Designing an antibody Fv against a Sphingomonas cold shock protein

The target is a CspA family cold shock protein from Sphingomonas. Its binding site lies largely on strands and loops, where exposed aromatic side chains sit among charged ones.

Target sequence: MERHGMFETGKVKWYNECKGVGFITPDAGGEDVPFRLPAMHAAGIKTVAEGQRLAFEARIGNRGLEAVAIKLA

Starting antibody: VH: QVQLQESGPGLVKPSETLSLTCAVSGYSISGWYGWGWIRQPPGKGLEWIGSILLSEITYYNPSLKSRVTISVDTSKNQFSLKLSSVTAADTAVYYCAGGRGGSDYFDNWGQGTLVTVSS VL: QSVLTQPPSVSAAPGQKVTISCSGSSSNIGRSDVSWYQQLPGTAPKLLIYDNNKRPSGIPDRFSGSKSGTSATLGITGLQTGDEADYYCGTRDSSHTIVFGGGTKLEIK

This is the structural model for those sequences.
Amino acid sequence: MERHGMFETGKVKWYNECKGVGFITPDAGGEDVPFRLPAMHAAGIKTVAEGQRLAFEARIGNRGLEAVAIKLA
Amino acid sequence: QVQLQESGPGLVKPSETLSLTCAVSGYSISGWYGWGWIRQPPGKGLEWIGSILLSEITYYNPSLKSRVTISVDTSKNQFSLKLSSVTAADTAVYYCAGGRGGSDYFDNWGQGTLVTVSS
Amino acid sequence: QSVLTQPPSVSAAPGQKVTISCSGSSSNIGRSDVSWYQQLPGTAPKLLIYDNNKRPSGIPDRFSGSKSGTSATLGITGLQTGDEADYYCGTRDSSHTIVFGGGTKLEIK
Repeated sequence: MERHGMFETGKVKWYNECKGVGFITPDAGGEDVPFRLPAMHAAGIKTVAEGQRLAFEARIGNRGLEAVAIKLA
Repeated sequence: QVQLQESGPGLVKPSETLSLTCAVSGYSISGWYGWGWIRQPPGKGLEWIGSILLSEITYYNPSLKSRVTISVDTSKNQFSLKLSSVTAADTAVYYCAGGRGGSDYFDNWGQGTLVTVSS
Repeated sequence: QSVLTQPPSVSAAPGQKVTISCSGSSSNIGRSDVSWYQQLPGTAPKLLIYDNNKRPSGIPDRFSGSKSGTSATLGITGLQTGDEADYYCGTRDSSHTIVFGGGTKLEIK
């Protein structure tokens, strides 16, 4: 299930600070969605913890689905 | 459909390096799957060896970490396991597996290959 | 020995139901989702349950999962002789290590 231009909600599954990548488990189900450090910085988010809730917008990229925008939920 | 197939020698001598390759079809090895190795000694349970994500982020079972290397060959769409300094305790069926969500679970498994460590 | 504790075996008659427990700790089941695997004799494990209670496509709803605190449970109803297998729980711990239970042999009598 893919949603362009719409924010979904989910929780942080994990975040690897050294590599600047993490995964969000969507509340609506489906595949976990990766997110990267630039999307955090664009939202003014300095760090996230496992289980923290986020809103995100996903798009399909060359590696598959990715969260291109995130914000605190 | 993601499909996985293990290959490698079935017999390895003590103190040598066990080396296995997993061929992946139906999905790019560079995608968001976590790719892992799990082993099962005969008659015993499952033991996770390690996983790799994004062809670069590795996580290893702490009890094996000093002896394990997992790597990716993107040109062949394969990932591999090297386990050094093997002993009889390393005799097991070795499975490669893949899972969505960065290796939290494994929803696709190879059929497994028995590796015996014996002189 | 196993980080996650499962009973070594359970048994029941065809048509009955069973549950298989999986006990962990706050560092694993208490913080991470649980998966369950079925291993039929001579075959690779197959995912039955992920994210505590979700079934992959093709897994019938007579298989169910739940989690409470630091423990998880696999439920199987309408038991069939083809369900005779080993069952493993699995999860991720706080160090990103994947850990499995010791396995439970289900015998259908």

All structures and changes in binding here are predictions, not measurements. Antibody residues are marked VH or VL and numbered sequentially along each chain. Each step modifies the baseline, the best design so far.

1. What do VH p.Leu54Gln in CDR-H2 and VH p.Gly101Phe in CDR-H3 do together? Result: Predicted affinity falls. In the baseline, VH Leu54 rests against target Val21 and Arg63, while VH Gly101 grazes target Lys13, Trp14, Phe23 and Asp32. The variant cannot be placed reliably, so lost hydrophobic contact and crowding are only possible explanations.

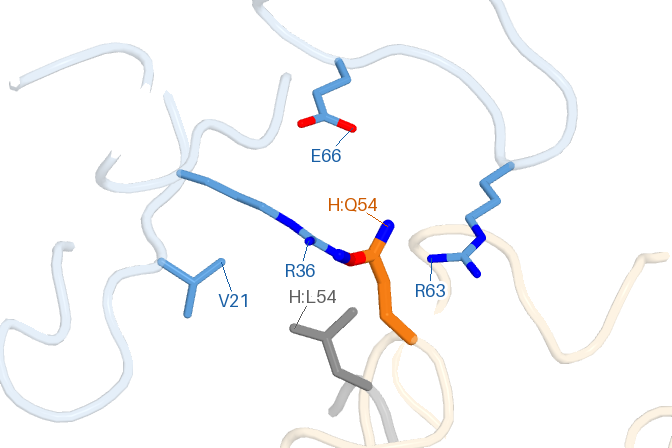
VH p.Leu54Gln, with the old side chain gray, the new one orange, and target Val21, Arg36, Arg63 and Glu66 blue. Each close-up shows one of several predicted models, with close polar atoms joined by dashes; the discussion ignores those that don't recur across predictions.

2. How does VH p.Leu54Glu fare with VH p.Glu56Trp, also in CDR-H2? Result: Predicted affinity is about level, and the baseline stays. VH Glu54 trades leucine's packing for salt bridges to target Arg36 and Arg63, perhaps an even exchange. Neither residue at VH 56 holds a steady contact.

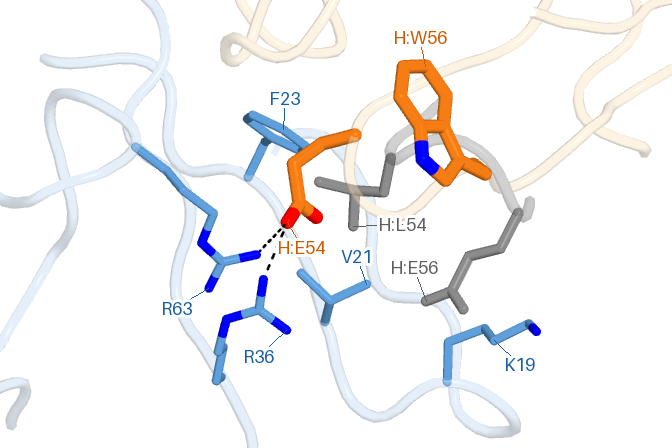
VH p.Leu54Glu and p.Glu56Trp with target Lys19, Val21, Phe23, Arg36 and Arg63.

3. What follows from VH p.Gly102Leu in CDR-H3? Result: The substitution is disfavored by the calculation. The glycine lightly touches target Trp14 and Phe23. Leucine may not fit beside these rings, though there is no dependable model of the complex to show it.

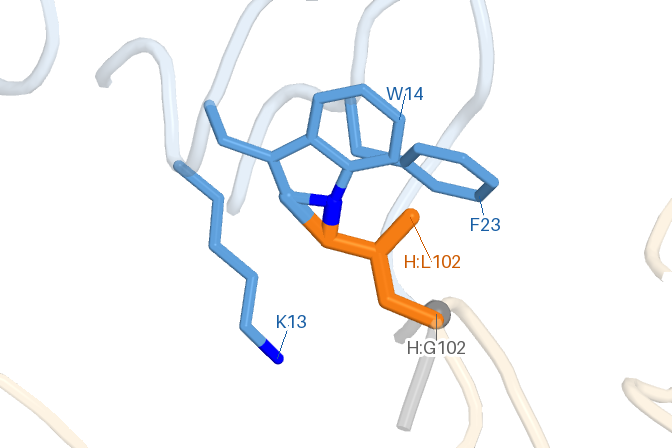
VH p.Gly102Leu with target Lys13, Trp14 and Phe23.

4. What does VH p.Glu56Tyr do? Result: Predicted affinity is essentially unchanged, so the baseline stands. Tyrosine hydrogen bonds to target Arg36 where glutamate has no steady partner, but the added contact brings no evident benefit.

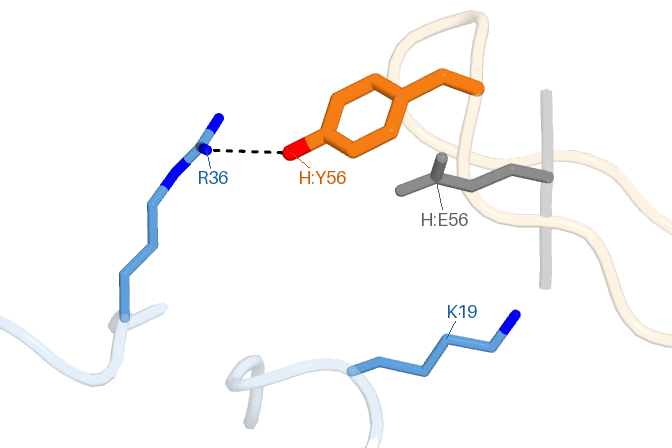
VH p.Glu56Tyr with target Lys19 and Arg36.

5. How does VH p.Trp32Ile in CDR-H1 fare? Result: Predicted affinity rises, making this the baseline. Tryptophan lies against target Pro34, Arg63, Gly64 and Glu66 and hydrogen bonds to the backbone of Arg63 and Leu65. Isoleucine has no steady contact in this model. However, VH Leu54 now meets target Pro34, the VH Gly101 backbone bonds to target Lys13, and VL His96 presses against target Asn16. Removing the bulky ring may let the other loops settle better.

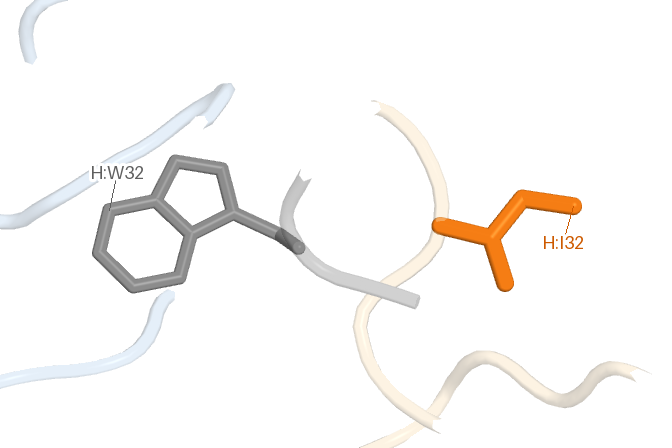
VH p.Trp32Ile, with the old binder laid onto the new pose.

6. What happens with VH p.Glu56Asp plus VL p.His96Phe in CDR-L3? Result: The pair outperforms the baseline in silico, and both are carried forward. VH Glu56, which now bridges to target Arg36 and Arg63, gives way to an aspartate that keeps only Arg36. VL Phe96 loses histidine's hydrogen bond to target Asn16 but still lies against Trp14 and Asn16. A less polar ring may suit that tryptophan, although neither substitution is tested alone.

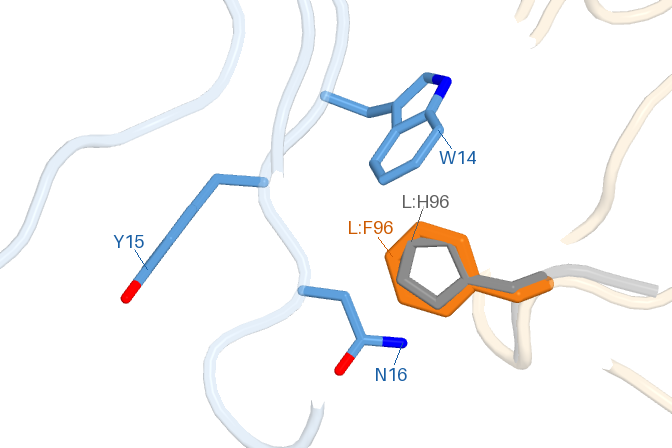
VL p.His96Phe with target Trp14, Tyr15 and Asn16.

7. What comes of VH p.Asp56Glu with VH p.Arg100Gly in CDR-H3? Result: Predicted affinity decreases sharply. VH Glu56 regains the bridge to target Arg63, but VH Leu54 leaves target Arg36, and the faint contact of VH 100 with target Glu31 disappears. These small shifts hardly explain the drop; glycine might also make the loop too flexible.

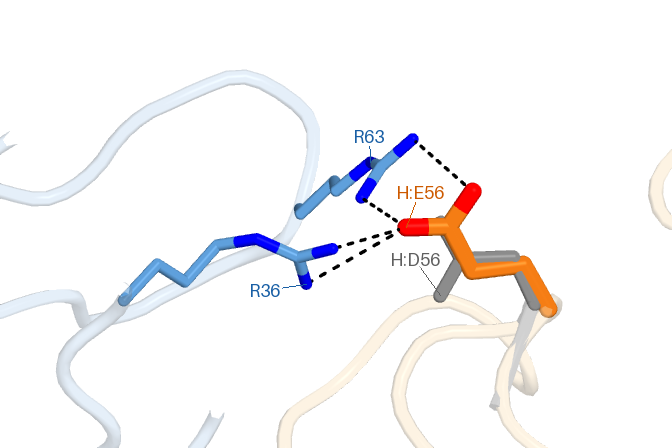
VH p.Asp56Glu with target Arg36 and Arg63.

8. How do VL p.Asp51Asn in CDR-L2 and VL p.Phe96Ile fare? Result: Together they are expected to reduce affinity. VL 51 loses its charge and its slight contact with target Lys13, while VL Ile96 keeps target Trp14 but not Asn16. VH Leu54 also parts from target Arg36. New bonds from VH Asp56 to target Arg63 and from the VH Gly102 backbone to target Lys13 apparently fail to compensate.

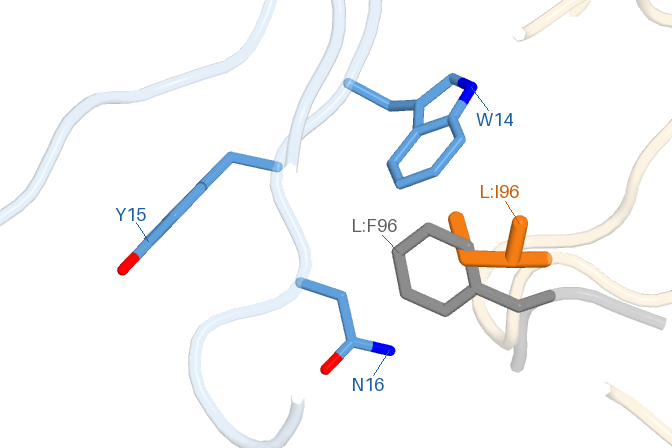
VL p.Phe96Ile with target Trp14, Tyr15 and Asn16.

9. What is the effect of VH p.Gly102Tyr? Result: Predicted affinity falls steeply. Tyrosine contacts target Trp14, Phe23 and Asp32, but glycine's backbone hydrogen bond to Trp14 is gone. So are the links of VH Ile32, VH Tyr59 and VL Arg92 to target Leu65, Asn16 and Glu50, respectively. The ring may wedge the surfaces apart.

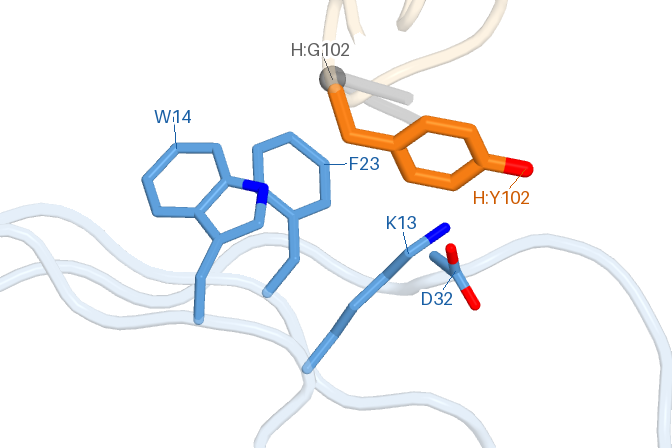
VH p.Gly102Tyr with target Lys13, Trp14, Phe23 and Asp32.

10. What about VH p.Ile32Asp with VH p.Ser103Asn in CDR-H3? Result: This variant underperforms in silico. In the current baseline, VH Ile32 nestles against target Glu31 and Leu65. Aspartate only brushes target Asp32 and Arg63, and its charge may be unwelcome near that acidic loop. VH Asn103 turns a glancing contact with target Lys13 into a hydrogen bond, seemingly too little to compensate.

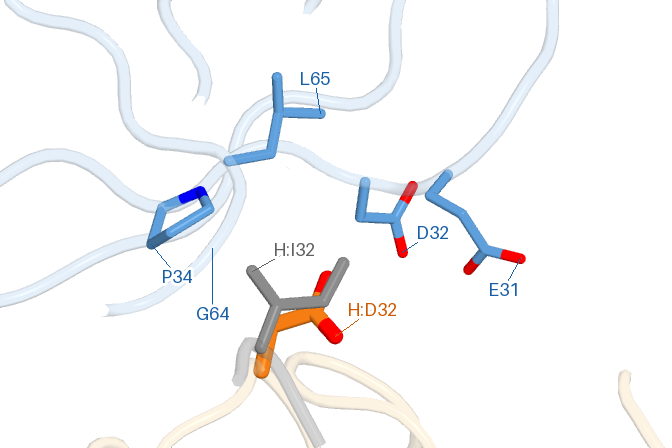
VH p.Ile32Asp with target Glu31, Asp32, Pro34, Gly64 and Leu65.

11. What does VH p.Arg100Tyr do? Result: It is strongly disfavored by the calculation. Arginine only skims target Glu31, whereas tyrosine lies against it and bonds to the target Asp32 backbone. Meanwhile, VL Arg31 loses its salt bridge to target Glu50. Positive charge near the acidic loop may matter more than close contact, consistent with step 7.

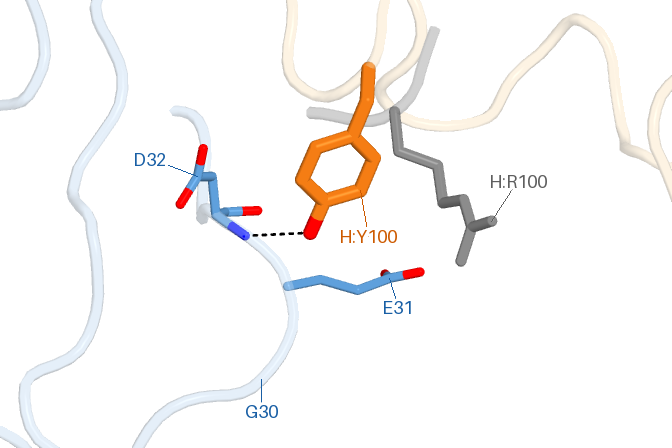
VH p.Arg100Tyr with target Gly30, Glu31 and Asp32.

12. How does VH p.Ile32Trp fare with VL p.Ile98Val in CDR-L3? Result: Predicted affinity decreases. Tryptophan meets target Pro34 instead of Glu31 and Leu65, and VL Arg92 loses its bridge to target Glu50. VL 98 has no steady contact either way, so together with step 5 this points toward the tryptophan.

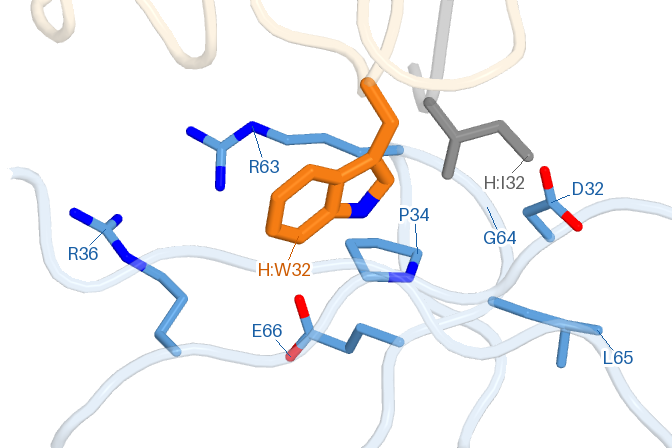
VH p.Ile32Trp with target residues including Pro34, Arg63 and Leu65.

13. What follows from VH p.Ile32Gly with VH p.Asp56Glu? Result: The pair is expected to reduce affinity greatly. Glycine gives up the packing against target Glu31 and Leu65, merely grazing Phe23 and Arg63. VH 56 keeps its bridge to target Arg36, so the missing hydrophobic side chain is the likelier cause.

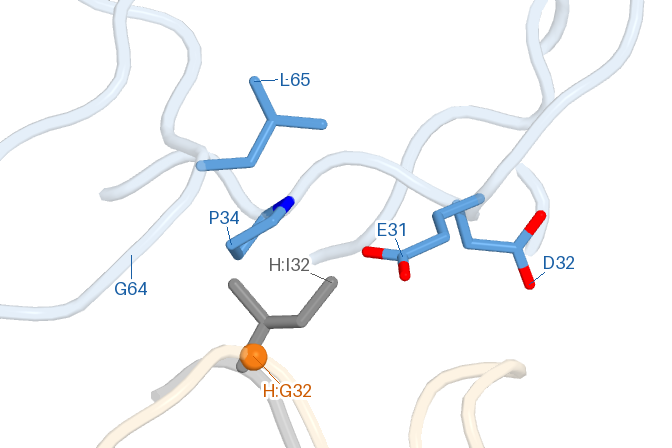
VH p.Ile32Gly with target Glu31, Asp32, Pro34, Gly64 and Leu65.

14. What happens with VH p.Tyr59Phe in CDR-H2 plus VH p.Gly102Ser? Result: Predicted affinity increases, and both join the baseline. Serine keeps the backbone bond to target Trp14, adds one to Lys13, fits against Lys13, Phe23 and Asp32, and hydrogen bonds to Asp32. VH Phe59 stays against target Lys19 but loses the bond to Asn16, and the VL salt bridges to target Glu50 disappear. A small polar side chain plausibly suits the tight space at VH 102, though the two contributions cannot be separated.

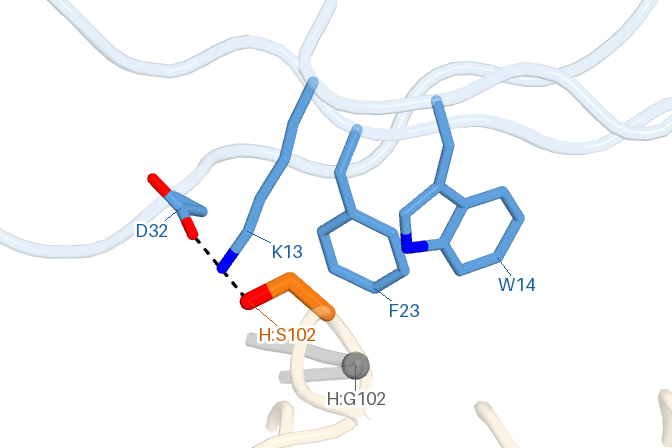
VH p.Gly102Ser with target Lys13, Trp14, Phe23 and Asp32.

15. What do VH p.Ile57Asp in CDR-H2 and VH p.Ser102Trp do? Result: They underperform badly in silico. VH 57 swaps packing against target Lys19 and Arg36 for a salt bridge to Arg36. VH Trp102 touches target Lys13, Trp14 and Phe23 and still bonds to Asp32, but loses the backbone hydrogen bonds, again suggesting excess bulk.

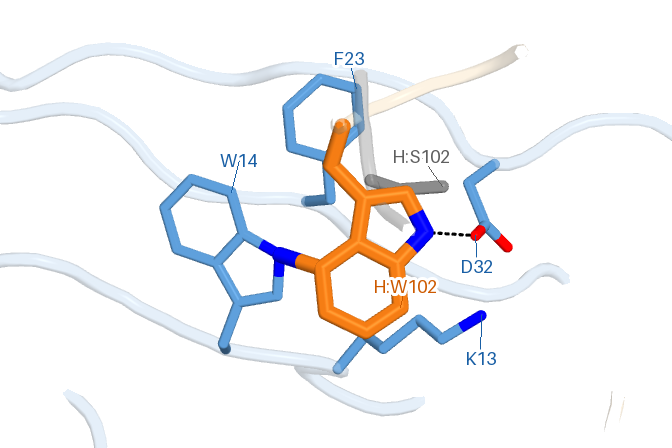
VH p.Ser102Trp with target Lys13, Trp14, Phe23 and Asp32.

16. How do VH p.Ile32Tyr and VH p.Ser102Asn fare? Result: Predicted affinity falls far below the baseline. Tyrosine retains target Glu31 but loses isoleucine's contacts with Pro34 and Leu65. Asparagine keeps target Phe23 and the bond to Asp32 but lacks serine's backbone bonds. Either loss could outweigh the salt bridges gained from VL to target Lys13 and Glu50.

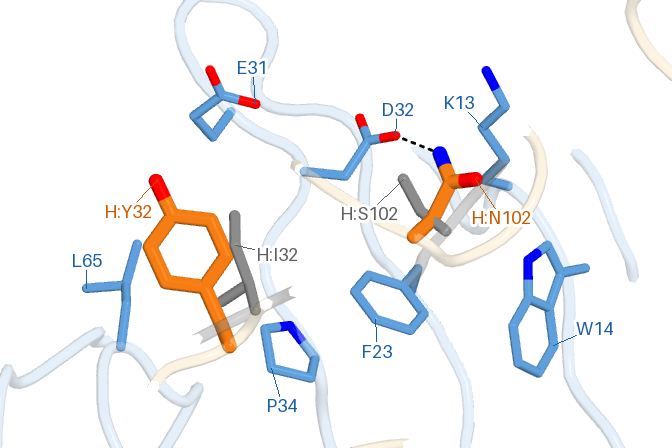
VH p.Ser102Asn and p.Ile32Tyr with target residues including Trp14, Phe23, Glu31 and Asp32.

The best design overall comes from step 14 and carries VH p.Trp32Ile, p.Glu56Asp, p.Tyr59Phe and p.Gly102Ser with VL p.His96Phe. Its predicted affinity is far above that of the start, and its interface is confidently modelled.

Final antibody: VH: QVQLQESGPGLVKPSETLSLTCAVSGYSISGIYGWGWIRQPPGKGLEWIGSILLSDITFYNPSLKSRVTISVDTSKNQFSLKLSSVTAADTAVYYCAGGRGSSDYFDNWGQGTLVTVSS VL: QSVLTQPPSVSAAPGQKVTISCSGSSSNIGRSDVSWYQQLPGTAPKLLIYDNNKRPSGIPDRFSGSKSGTSATLGITGLQTGDEADYYCGTRDSSFTIVFGGGTKLEIK

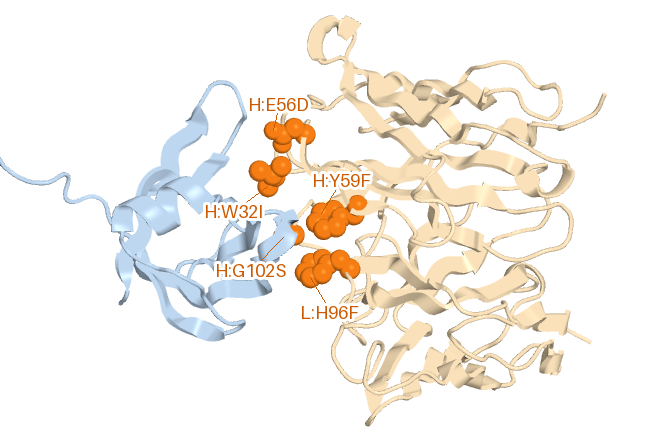
The final complex, with the target pale blue, the binder pale orange and the changed side chains as orange spheres.

Against this target, the predictions favor a small residue at VH 102, with serine bonding through its backbone to target Lys13 and Trp14. They favor a medium-sized hydrophobic side chain at VH 32, beside target Pro34 and Leu65, and arginine at VH 100, which forms a salt bridge to target Glu31 in the final model. Paired substitutions give more tentative support to phenylalanine at VL 96 against target Trp14, phenylalanine at VH 59 against target Lys19, and aspartate at VH 56 opposite target Arg36. VH Leu53, Leu54 and Ile57 supply the surrounding packing. The predictions disfavor larger residues at VH 102, aromatics, aspartate or glycine at VH 32, and replacing VH Arg100, even when the new side chain makes closer contact.